# Mutations in a minibinder against a STAS/SEC14 domain-containing protein

The target is a STAS/SEC14 domain-containing protein from Gammaproteobacteria.

Target sequence: MKKGYFSLQSSNHTGIEMHIRDTLLDNEYASLWFYPDDHIIHHQFHQPIADEVFRSVLMTGLEIMRDKGVHKWLSDDRNNSILSAEDSAWSQDYWLPLALEVGWKFWAVLPPSKARGRVNMERLVEFVGIGTSVEIQLFSDPDAAWQWLKGQAAT

Starting binder sequence: SRAREIKERYRAFFARIAREYDIPAVSRFLAVLENIDDEDAAAFVERNGRQAFSSYLRWLAEQ

In silico complex, binder last:
Amino acid sequence: MKKGYFSLQSSNHTGIEMHIRDTLLDNEYASLWFYPDDHIIHHQFHQPIADEVFRSVLMTGLEIMRDKGVHKWLSDDRNNSILSAEDSAWSQDYWLPLALEVGWKFWAVLPPSKARGRVNMERLVEFVGIGTSVEIQLFSDPDAAWQWLKGQAAT
Amino acid sequence: SRAREIKERYRAFFARIAREYDIPAVSRFLAVLENIDDEDAAAFVERNGRQAFSSYLRWLAEQ
Repeated sequence: MKKGYFSLQSSNHTGIEMHIRDTLLDNEYASLWFYPDDHIIHHQFHQPIADEVFRSVLMTGLEIMRDKGVHKWLSDDRNNSILSAEDSAWSQDYWLPLALEVGWKFWAVLPPSKARGRVNMERLVEFVGIGTSVEIQLFSDPDAAWQWLKGQAAT
Repeated sequence: SRAREIKERYRAFFARIAREYDIPAVSRFLAVLENIDDEDAAAFVERNGRQAFSSYLRWLAEQ
């Protein structure tokens, strides 16, 4: 039986991880993936994250955006909480200008499940949206977030 | 104008925060923004908007 050929593209389900991807980081706080065929950077926080562990996720993804010309980022923050004031300031003052410089354009967000984290993320998304040309959408369904990113430009 | 549009986006965003919460840094940002010309507003929000927003996030995290 020749089993090397199947259509693996599925929109429902089997989840985002059915797509070919490179694991850039994988630890108890976060996973970070690059999908070379889809040109997407995707992080998932597994628990509340802060300090160098948080910042390294963003900086590693930024390096791939620069090196591979990636413009699409999927944030899965469902298991995160409110960012510290220091990490929030760093992301706004340091990371965001660099991301815009390398062409970040589309942001799909799965916000924290807990109410305070969700409010925090919603305000962050609003602020980025008024001050940049990044196109941003919040989702509750990971598959919907993926499909929205896929639909924004040819990959 | 483009500068007026940028000014209004920032004003509306921070005004919503100021209606919900009494945050001195946000109130100061709005007071300055209300009193400057539209053409100066784009530079002002670029220089000061992130700091005002960071002050709000710090305040929110402390609640």

All structures and binding effects described here are computed predictions, not experimental measurements.

## Alanine 15 to arginine, isoleucine 36 to glutamine

The binder bearing these two mutations is predicted to engage the target about as tightly as the starting design, which remains the incumbent. Neither position 15, in the binder's first helix, nor position 36, in a loop, keeps steady contact with the target before or after. A backbone hydrogen bond from binder Leu60 to target Arg116 disappears at no evident net cost.

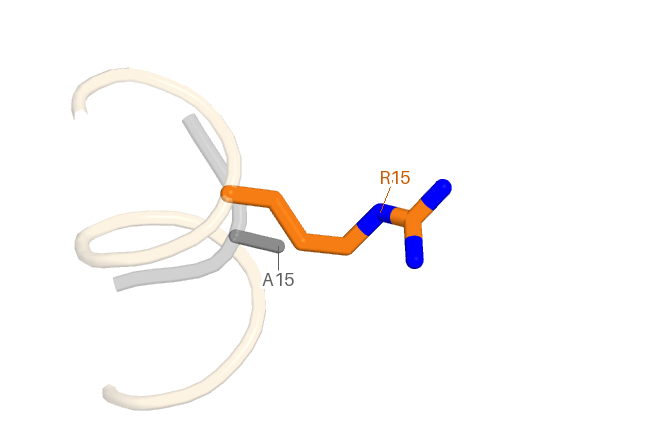
Alanine 15 to arginine, with the old side chain gray and the new one orange; target residues, blue in close-ups, are too distant to appear here. Each close-up shows one of several predicted models, with close polar atoms joined by dashes; the description keeps to bonds found in a majority of the models.

## Glycine 49 to alanine

Changing glycine 49 to alanine is expected to weaken binding. Gly49, in the binder's third helix, grazes target Phe127, whereas the alanine has no steady contact and the binder docks differently. The added methyl group may be hard to accommodate in the starting arrangement. The incumbent stays.

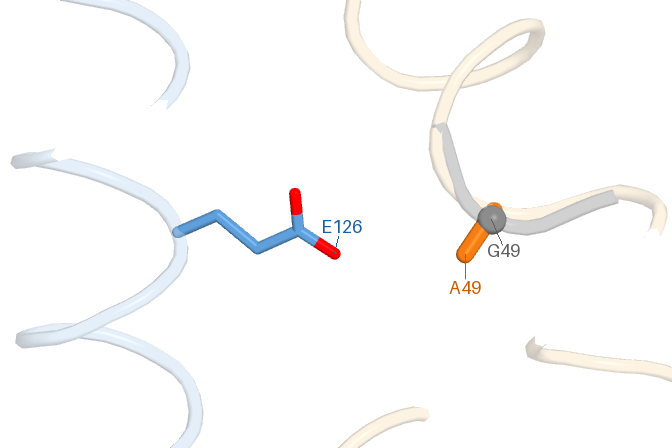
Glycine 49 to alanine near target Glu126, with the old binder laid onto the new pose.

## Tyrosine 10 to asparagine

According to the model, tyrosine 10 to asparagine likely diminishes binding greatly. From the binder's first helix, Tyr10 rests against target Phe127 and Ile130; with asparagine, no reliable complex emerges. A short polar amide presumably cannot cover this hydrophobic patch as an aromatic ring does. The tyrosine is retained.

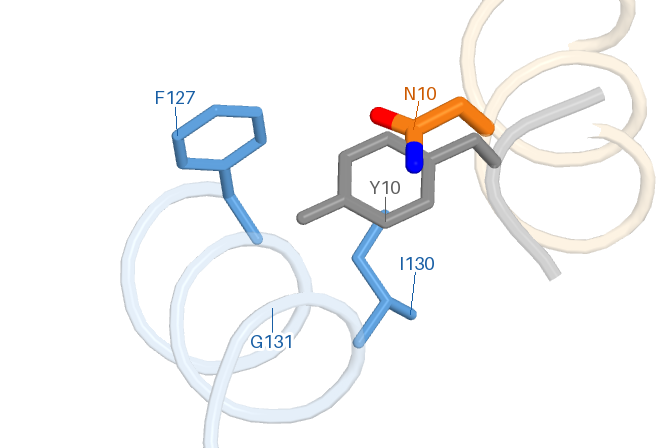
Tyrosine 10 to asparagine, beside target Phe127, Ile130 and Gly131.

## Arginine 50 to lysine, phenylalanine 53 to serine

The computed verdict on this pair is a large loss. In the incumbent's third helix, Arg50 lies against target Gln92 and Phe127 and forms a salt bridge with Asp93, while binder Phe53 nestles among target Arg123, Leu124 and Phe127. The mutant cannot be placed with confidence and is dropped. Lysine preserves the charge whereas serine gives up a whole ring, making serine the likelier cause, though the pair does not separate them.

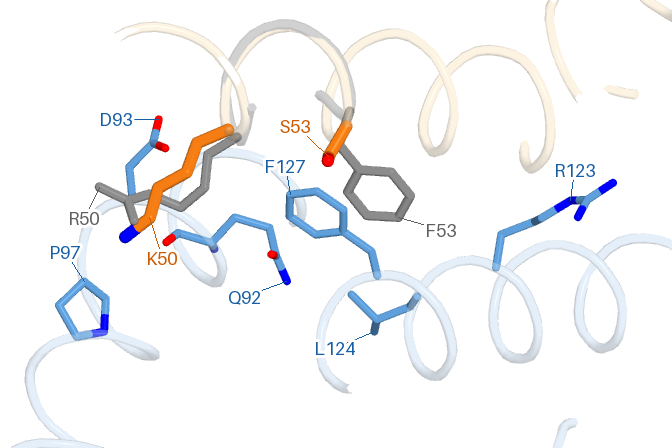
Arginine 50 to lysine and phenylalanine 53 to serine, overlaid on the earlier pose near target Gln92, Asp93, Arg123, Leu124 and Phe127.

## Arginine 9 to asparagine, serine 54 to tyrosine

With these mutations, the modelled association seems to deteriorate sharply. Binder Arg9 leans on target Ile130, and binder Ser54 just reaches target Ala89. The mutant has no dependable binding mode and is set aside. Asparagine may be too short to reach the isoleucine, tyrosine may be too bulky for the serine's space, or both.

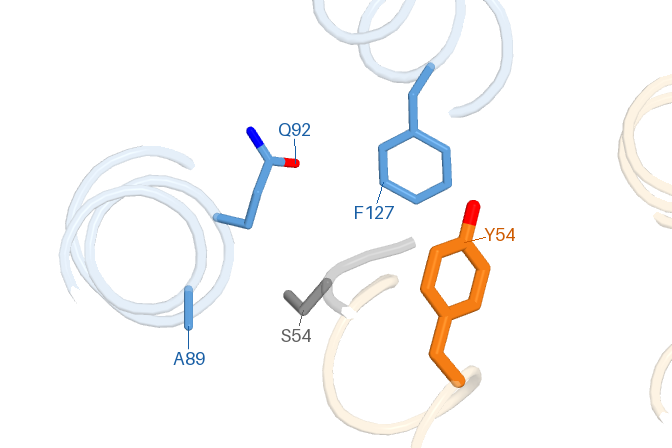
Serine 54 to tyrosine, overlaid on the earlier pose with target Ala89, Gln92 and Phe127.

## Tyrosine 56 to glutamate, arginine 58 to histidine

With this third-helix pair, predicted binding weakens greatly. Binder Tyr56 lies against target Arg123 and hydrogen-bonds to it; binder Arg58 covers target Ala85 and forms a salt bridge with Glu86. The mutant's placement is uncertain. Glutamate could attract arginine but lacks a ring's broad surface, and the shorter, mostly neutral histidine is a poor salt-bridge partner, so either might be responsible. Neither is kept.

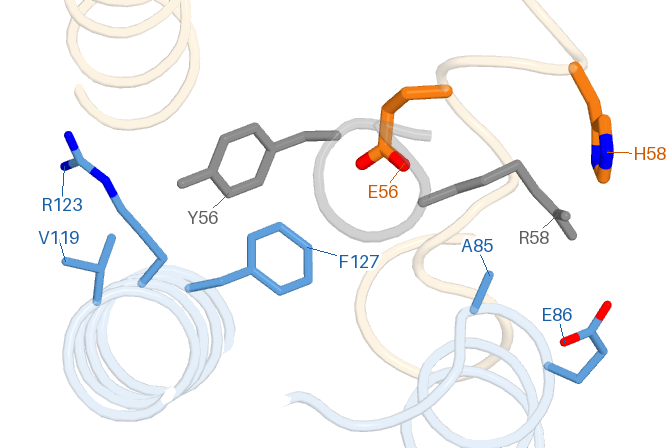
Tyrosine 56 to glutamate and arginine 58 to histidine, overlaid on the earlier pose near target Ala85, Glu86 and Arg123.

## Tyrosine 10 to leucine, isoleucine 17 to glutamine

The binder bearing both mutations is predicted to engage the target far less tightly than the incumbent does. It surrenders the ring that meets target Phe127 and Ile130, along with an isoleucine that brushes target Arg123, and yields no convincing complex. Together with the asparagine mutant, this suggests that position 10 benefits from an aromatic ring, although the polar glutamine may share the blame. The incumbent stands.

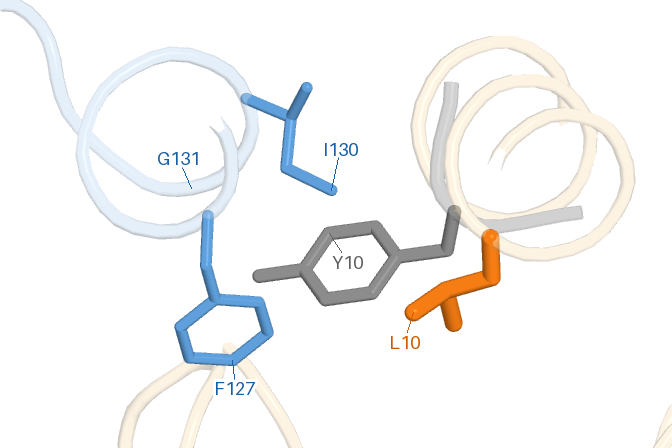
Tyrosine 10 to leucine, overlaid on the earlier pose with target Phe127, Ile130 and Gly131.

## Phenylalanine 13 to tyrosine, glutamine 63 to tyrosine

Introducing these two tyrosines is expected to weaken binding severely. Binder Phe13 sits against target Glu126, Phe127 and Ile130, while the binder's terminal Gln63 only skims target Arg116. No trustworthy arrangement is found, and the mutant is discarded. Burying a hydroxyl at position 13 without a hydrogen-bond partner could be costly, but an effect of the terminal mutation cannot be excluded.

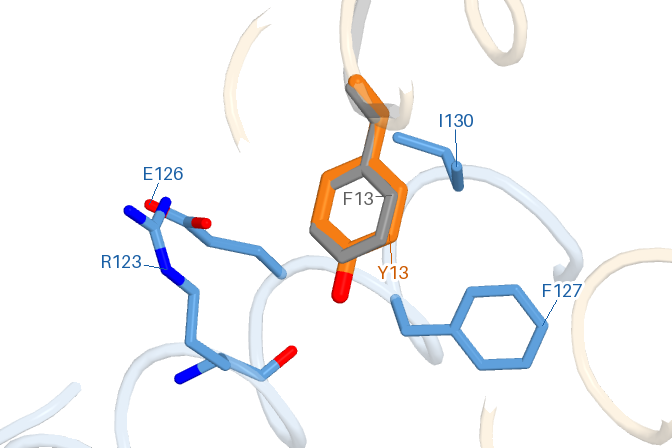
Phenylalanine 13 to tyrosine, overlaid on the earlier pose with target Arg123, Glu126, Phe127 and Ile130.

## Glutamate 20 to lysine

From what the model says, glutamate 20 to lysine likely diminishes binding by a wide margin. Glu20, in the binder's first helix, forms a salt bridge with target Arg123, and the mutant no longer docks reliably. Reversing the charge probably turns attraction into repulsion. Glutamate stays.

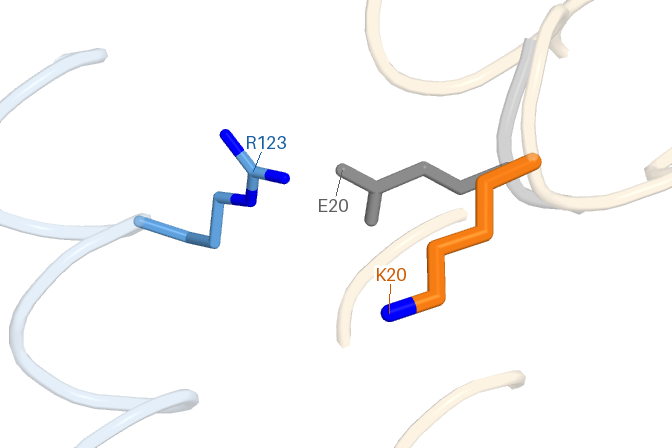
Glutamate 20 to lysine, overlaid on the earlier pose beside target Arg123.

## Arginine 9 to phenylalanine, leucine 60 to tryptophan

For this double mutant, the predicted verdict is a heavy loss. Binder Arg9 contacts target Ile130, and binder Leu60 fits against target Asn120 while making its backbone hydrogen bond to Arg116. The mutant's position is unresolved. Tryptophan may crowd the end of the third helix, or a rigid ring may suit position 9 less than a flexible chain. Both mutations are left behind.

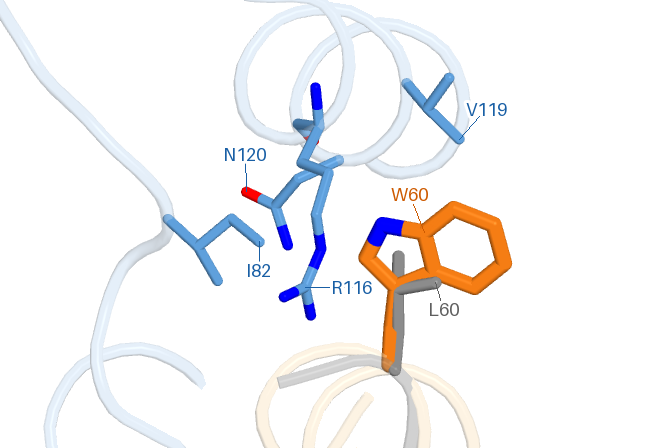
Leucine 60 to tryptophan, overlaid on the earlier pose with target Ile82, Arg116, Val119 and Asn120.

## Leucine 57 to valine

With leucine 57 to valine, the computed association seems to improve. In the binder's third helix, leucine lightly touches target Ser88 and Asn120; valine does the same and also grazes Leu83. So faint a contact hardly explains the gain, though the smaller side chain might let the helix settle closer. This mutant becomes the incumbent.

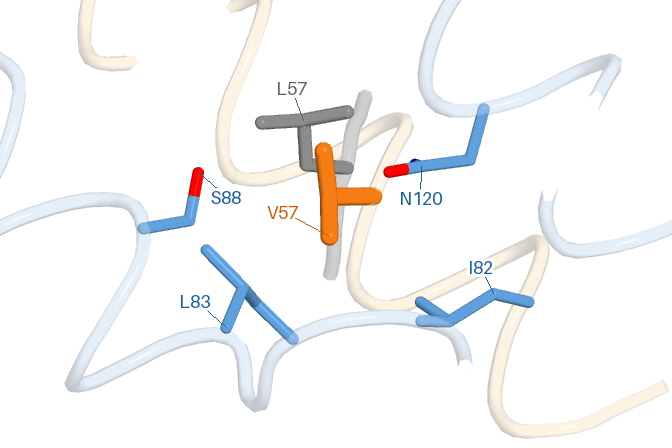
Leucine 57 to valine, among target Ile82, Leu83, Ser88 and Asn120.

## Arginine 16 to glycine, glycine 49 to alanine

With these mutations added, predicted binding improves. Arg16, in the binder's first helix, forms a salt bridge with target Glu126 but also lies near the positive charge of target Arg123. Glycine removes both interactions and only brushes Arg123. Binder Ala49 now sits snugly against target Phe127, which Gly49 merely grazes.

Alanine 49 alone is unfavorable in the starting design, so its effect may depend on context, here Val57 and Gly16. Alternatively, relief of charge repulsion may outweigh a cost of the alanine. Both mutations join Val57 in the new incumbent.

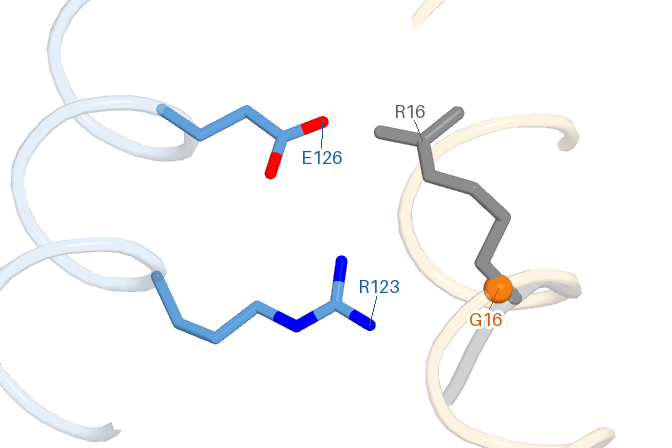
Arginine 16 to glycine, beside target Arg123 and Glu126.

## Arginine 9 to lysine

The binder bearing arginine 9 to lysine is modelled as engaging the target about as tightly as the incumbent does. Both side chains lie against target Ile130, suggesting that a long aliphatic stem supplies this contact whichever basic group caps it. The incumbent keeps arginine.

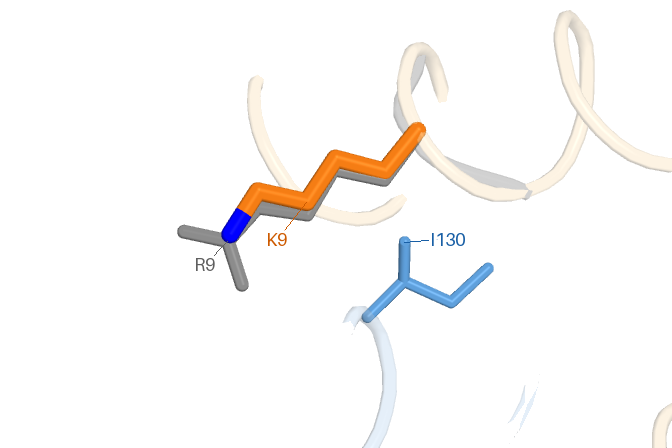
Arginine 9 to lysine, beside target Ile130.

## Tyrosine 56 to threonine, glutamine 63 to aspartate

This pair is expected to weaken binding greatly. In the incumbent, Tyr56 rests on target Arg123, and binder Gln63 makes a backbone hydrogen bond with target Arg116. The mutant adopts another pose, its threonine grazing target Leu138 and its aspartate finding no steady partner. Losing the ring at position 56 plausibly unseats the binder, although the aspartate may contribute. Neither is carried forward.

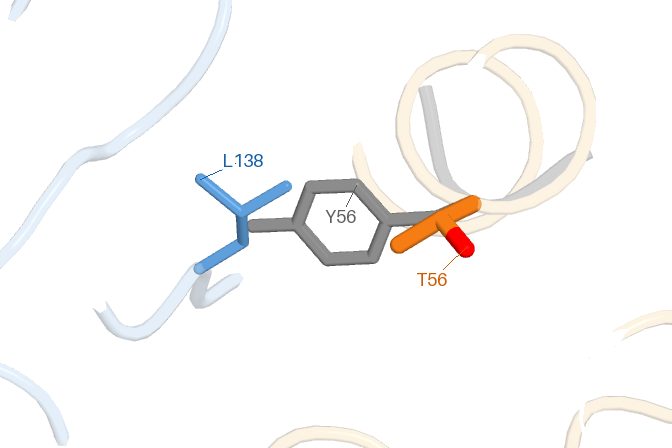
Tyrosine 56 to threonine near target Leu138, with the old binder laid onto the new pose.

## Alanine 61 to arginine

The model indicates that alanine 61 to arginine likely diminishes binding severely. Ala61, late in the binder's third helix, makes a backbone hydrogen bond with target Arg116. Arginine instead presses against target Arg118, bringing like charges together, and the salt bridge between binder Arg58 and target Glu86 is lost. Repulsion and bulk probably disturb this end of the interface. Alanine is retained.

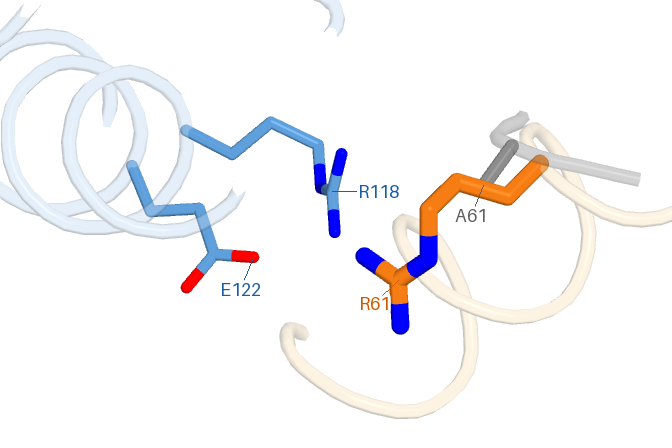
Alanine 61 to arginine near target Arg118 and Glu122, with the old binder laid onto the new pose.

## Isoleucine 17 to leucine, tyrosine 56 to phenylalanine

The computed verdict on these mutations is a gain. Both binder positions, one in the first helix and one in the third, lie against target Arg123 before and after, so the contacts alone do not explain it. The incumbent's Tyr56 no longer shows its original hydrogen bond, which may make the hydroxyl dispensable, and leucine may fit the arginine's stem better. The pair enters the incumbent together, with neither individually credited.

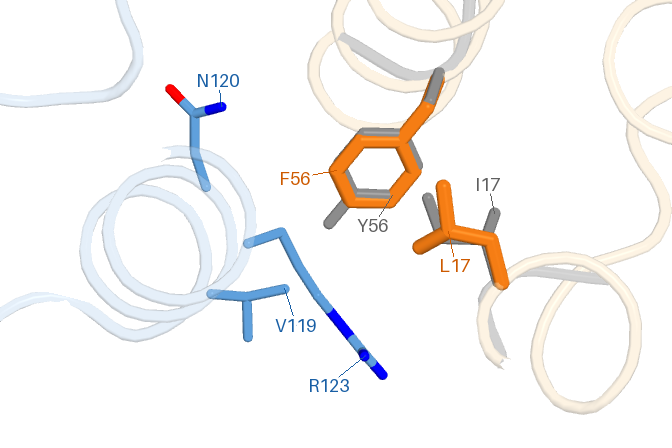
Tyrosine 56 to phenylalanine and isoleucine 17 to leucine, with target Val119, Asn120 and Arg123.

## Phenylalanine 53 to asparagine

With phenylalanine 53 to asparagine, the predicted association seems to deteriorate drastically. The binder's ring contacts target Arg123, Leu124 and Phe127, and without it no credible complex is obtained. This single mutation supports what the serine mutant suggests: a small polar residue probably cannot fill this hydrophobic site. The incumbent is unchanged.

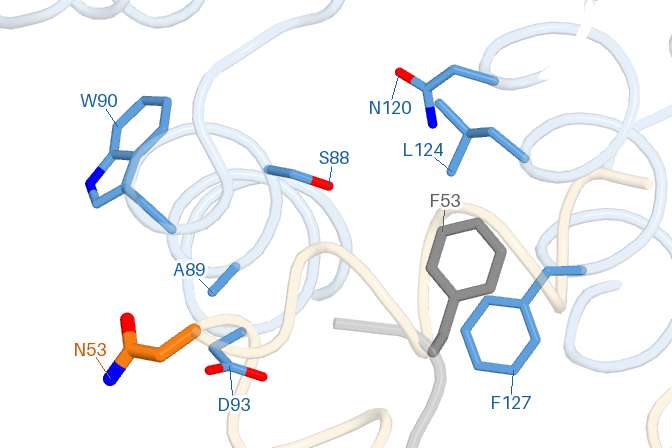
Phenylalanine 53 to asparagine, overlaid on the earlier pose near target Trp90, Asp93, Asn120, Leu124 and Phe127.

## The final design and the target's preferences

The best design carries arginine 16 to glycine, isoleucine 17 to leucine, glycine 49 to alanine, tyrosine 56 to phenylalanine and leucine 57 to valine. It is predicted to bind far better than the starting design, through a confidently modelled interface.

Final binder sequence: SRAREIKERYRAFFAGLAREYDIPAVSRFLAVLENIDDEDAAAFVERNARQAFSSFVRWLAEQ

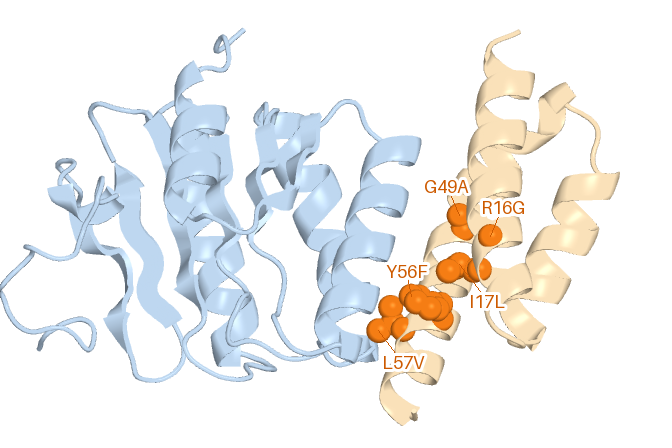
The final complex, with the target pale blue, the binder pale orange and side chains that differ from the start as orange spheres.

The predictions favor aromatic cover for the target's helical surface from Arg123 to Ile130. Binder Tyr10, Phe13, Phe14 and Phe53 gather around target Phe127, with single mutations supporting the rings at 10 and 53 most directly. Binder Leu17 and Phe56 offer nonpolar surfaces to target Arg123, and either arginine or lysine at binder position 9 serves against target Ile130.

Around this core, the favored design pairs its Arg50 with target Asp93 and its Arg58 with target Glu86. Binder Leu60 and Ala61 meet target Ile82 and make backbone hydrogen bonds with Arg116. Valine is preferred to leucine at binder position 57, while Gly16 and Ala49 are supported only as a pair alongside it.

The predictions disfavor replacing interface rings with small polar residues, and placing positive charge near target arginines, as at binder positions 20 and 61, although the Glu20 salt bridge is absent from the final contacts. Larger aromatics at binder positions 13, 54 and 60 also warrant caution, on the weaker evidence of double mutants.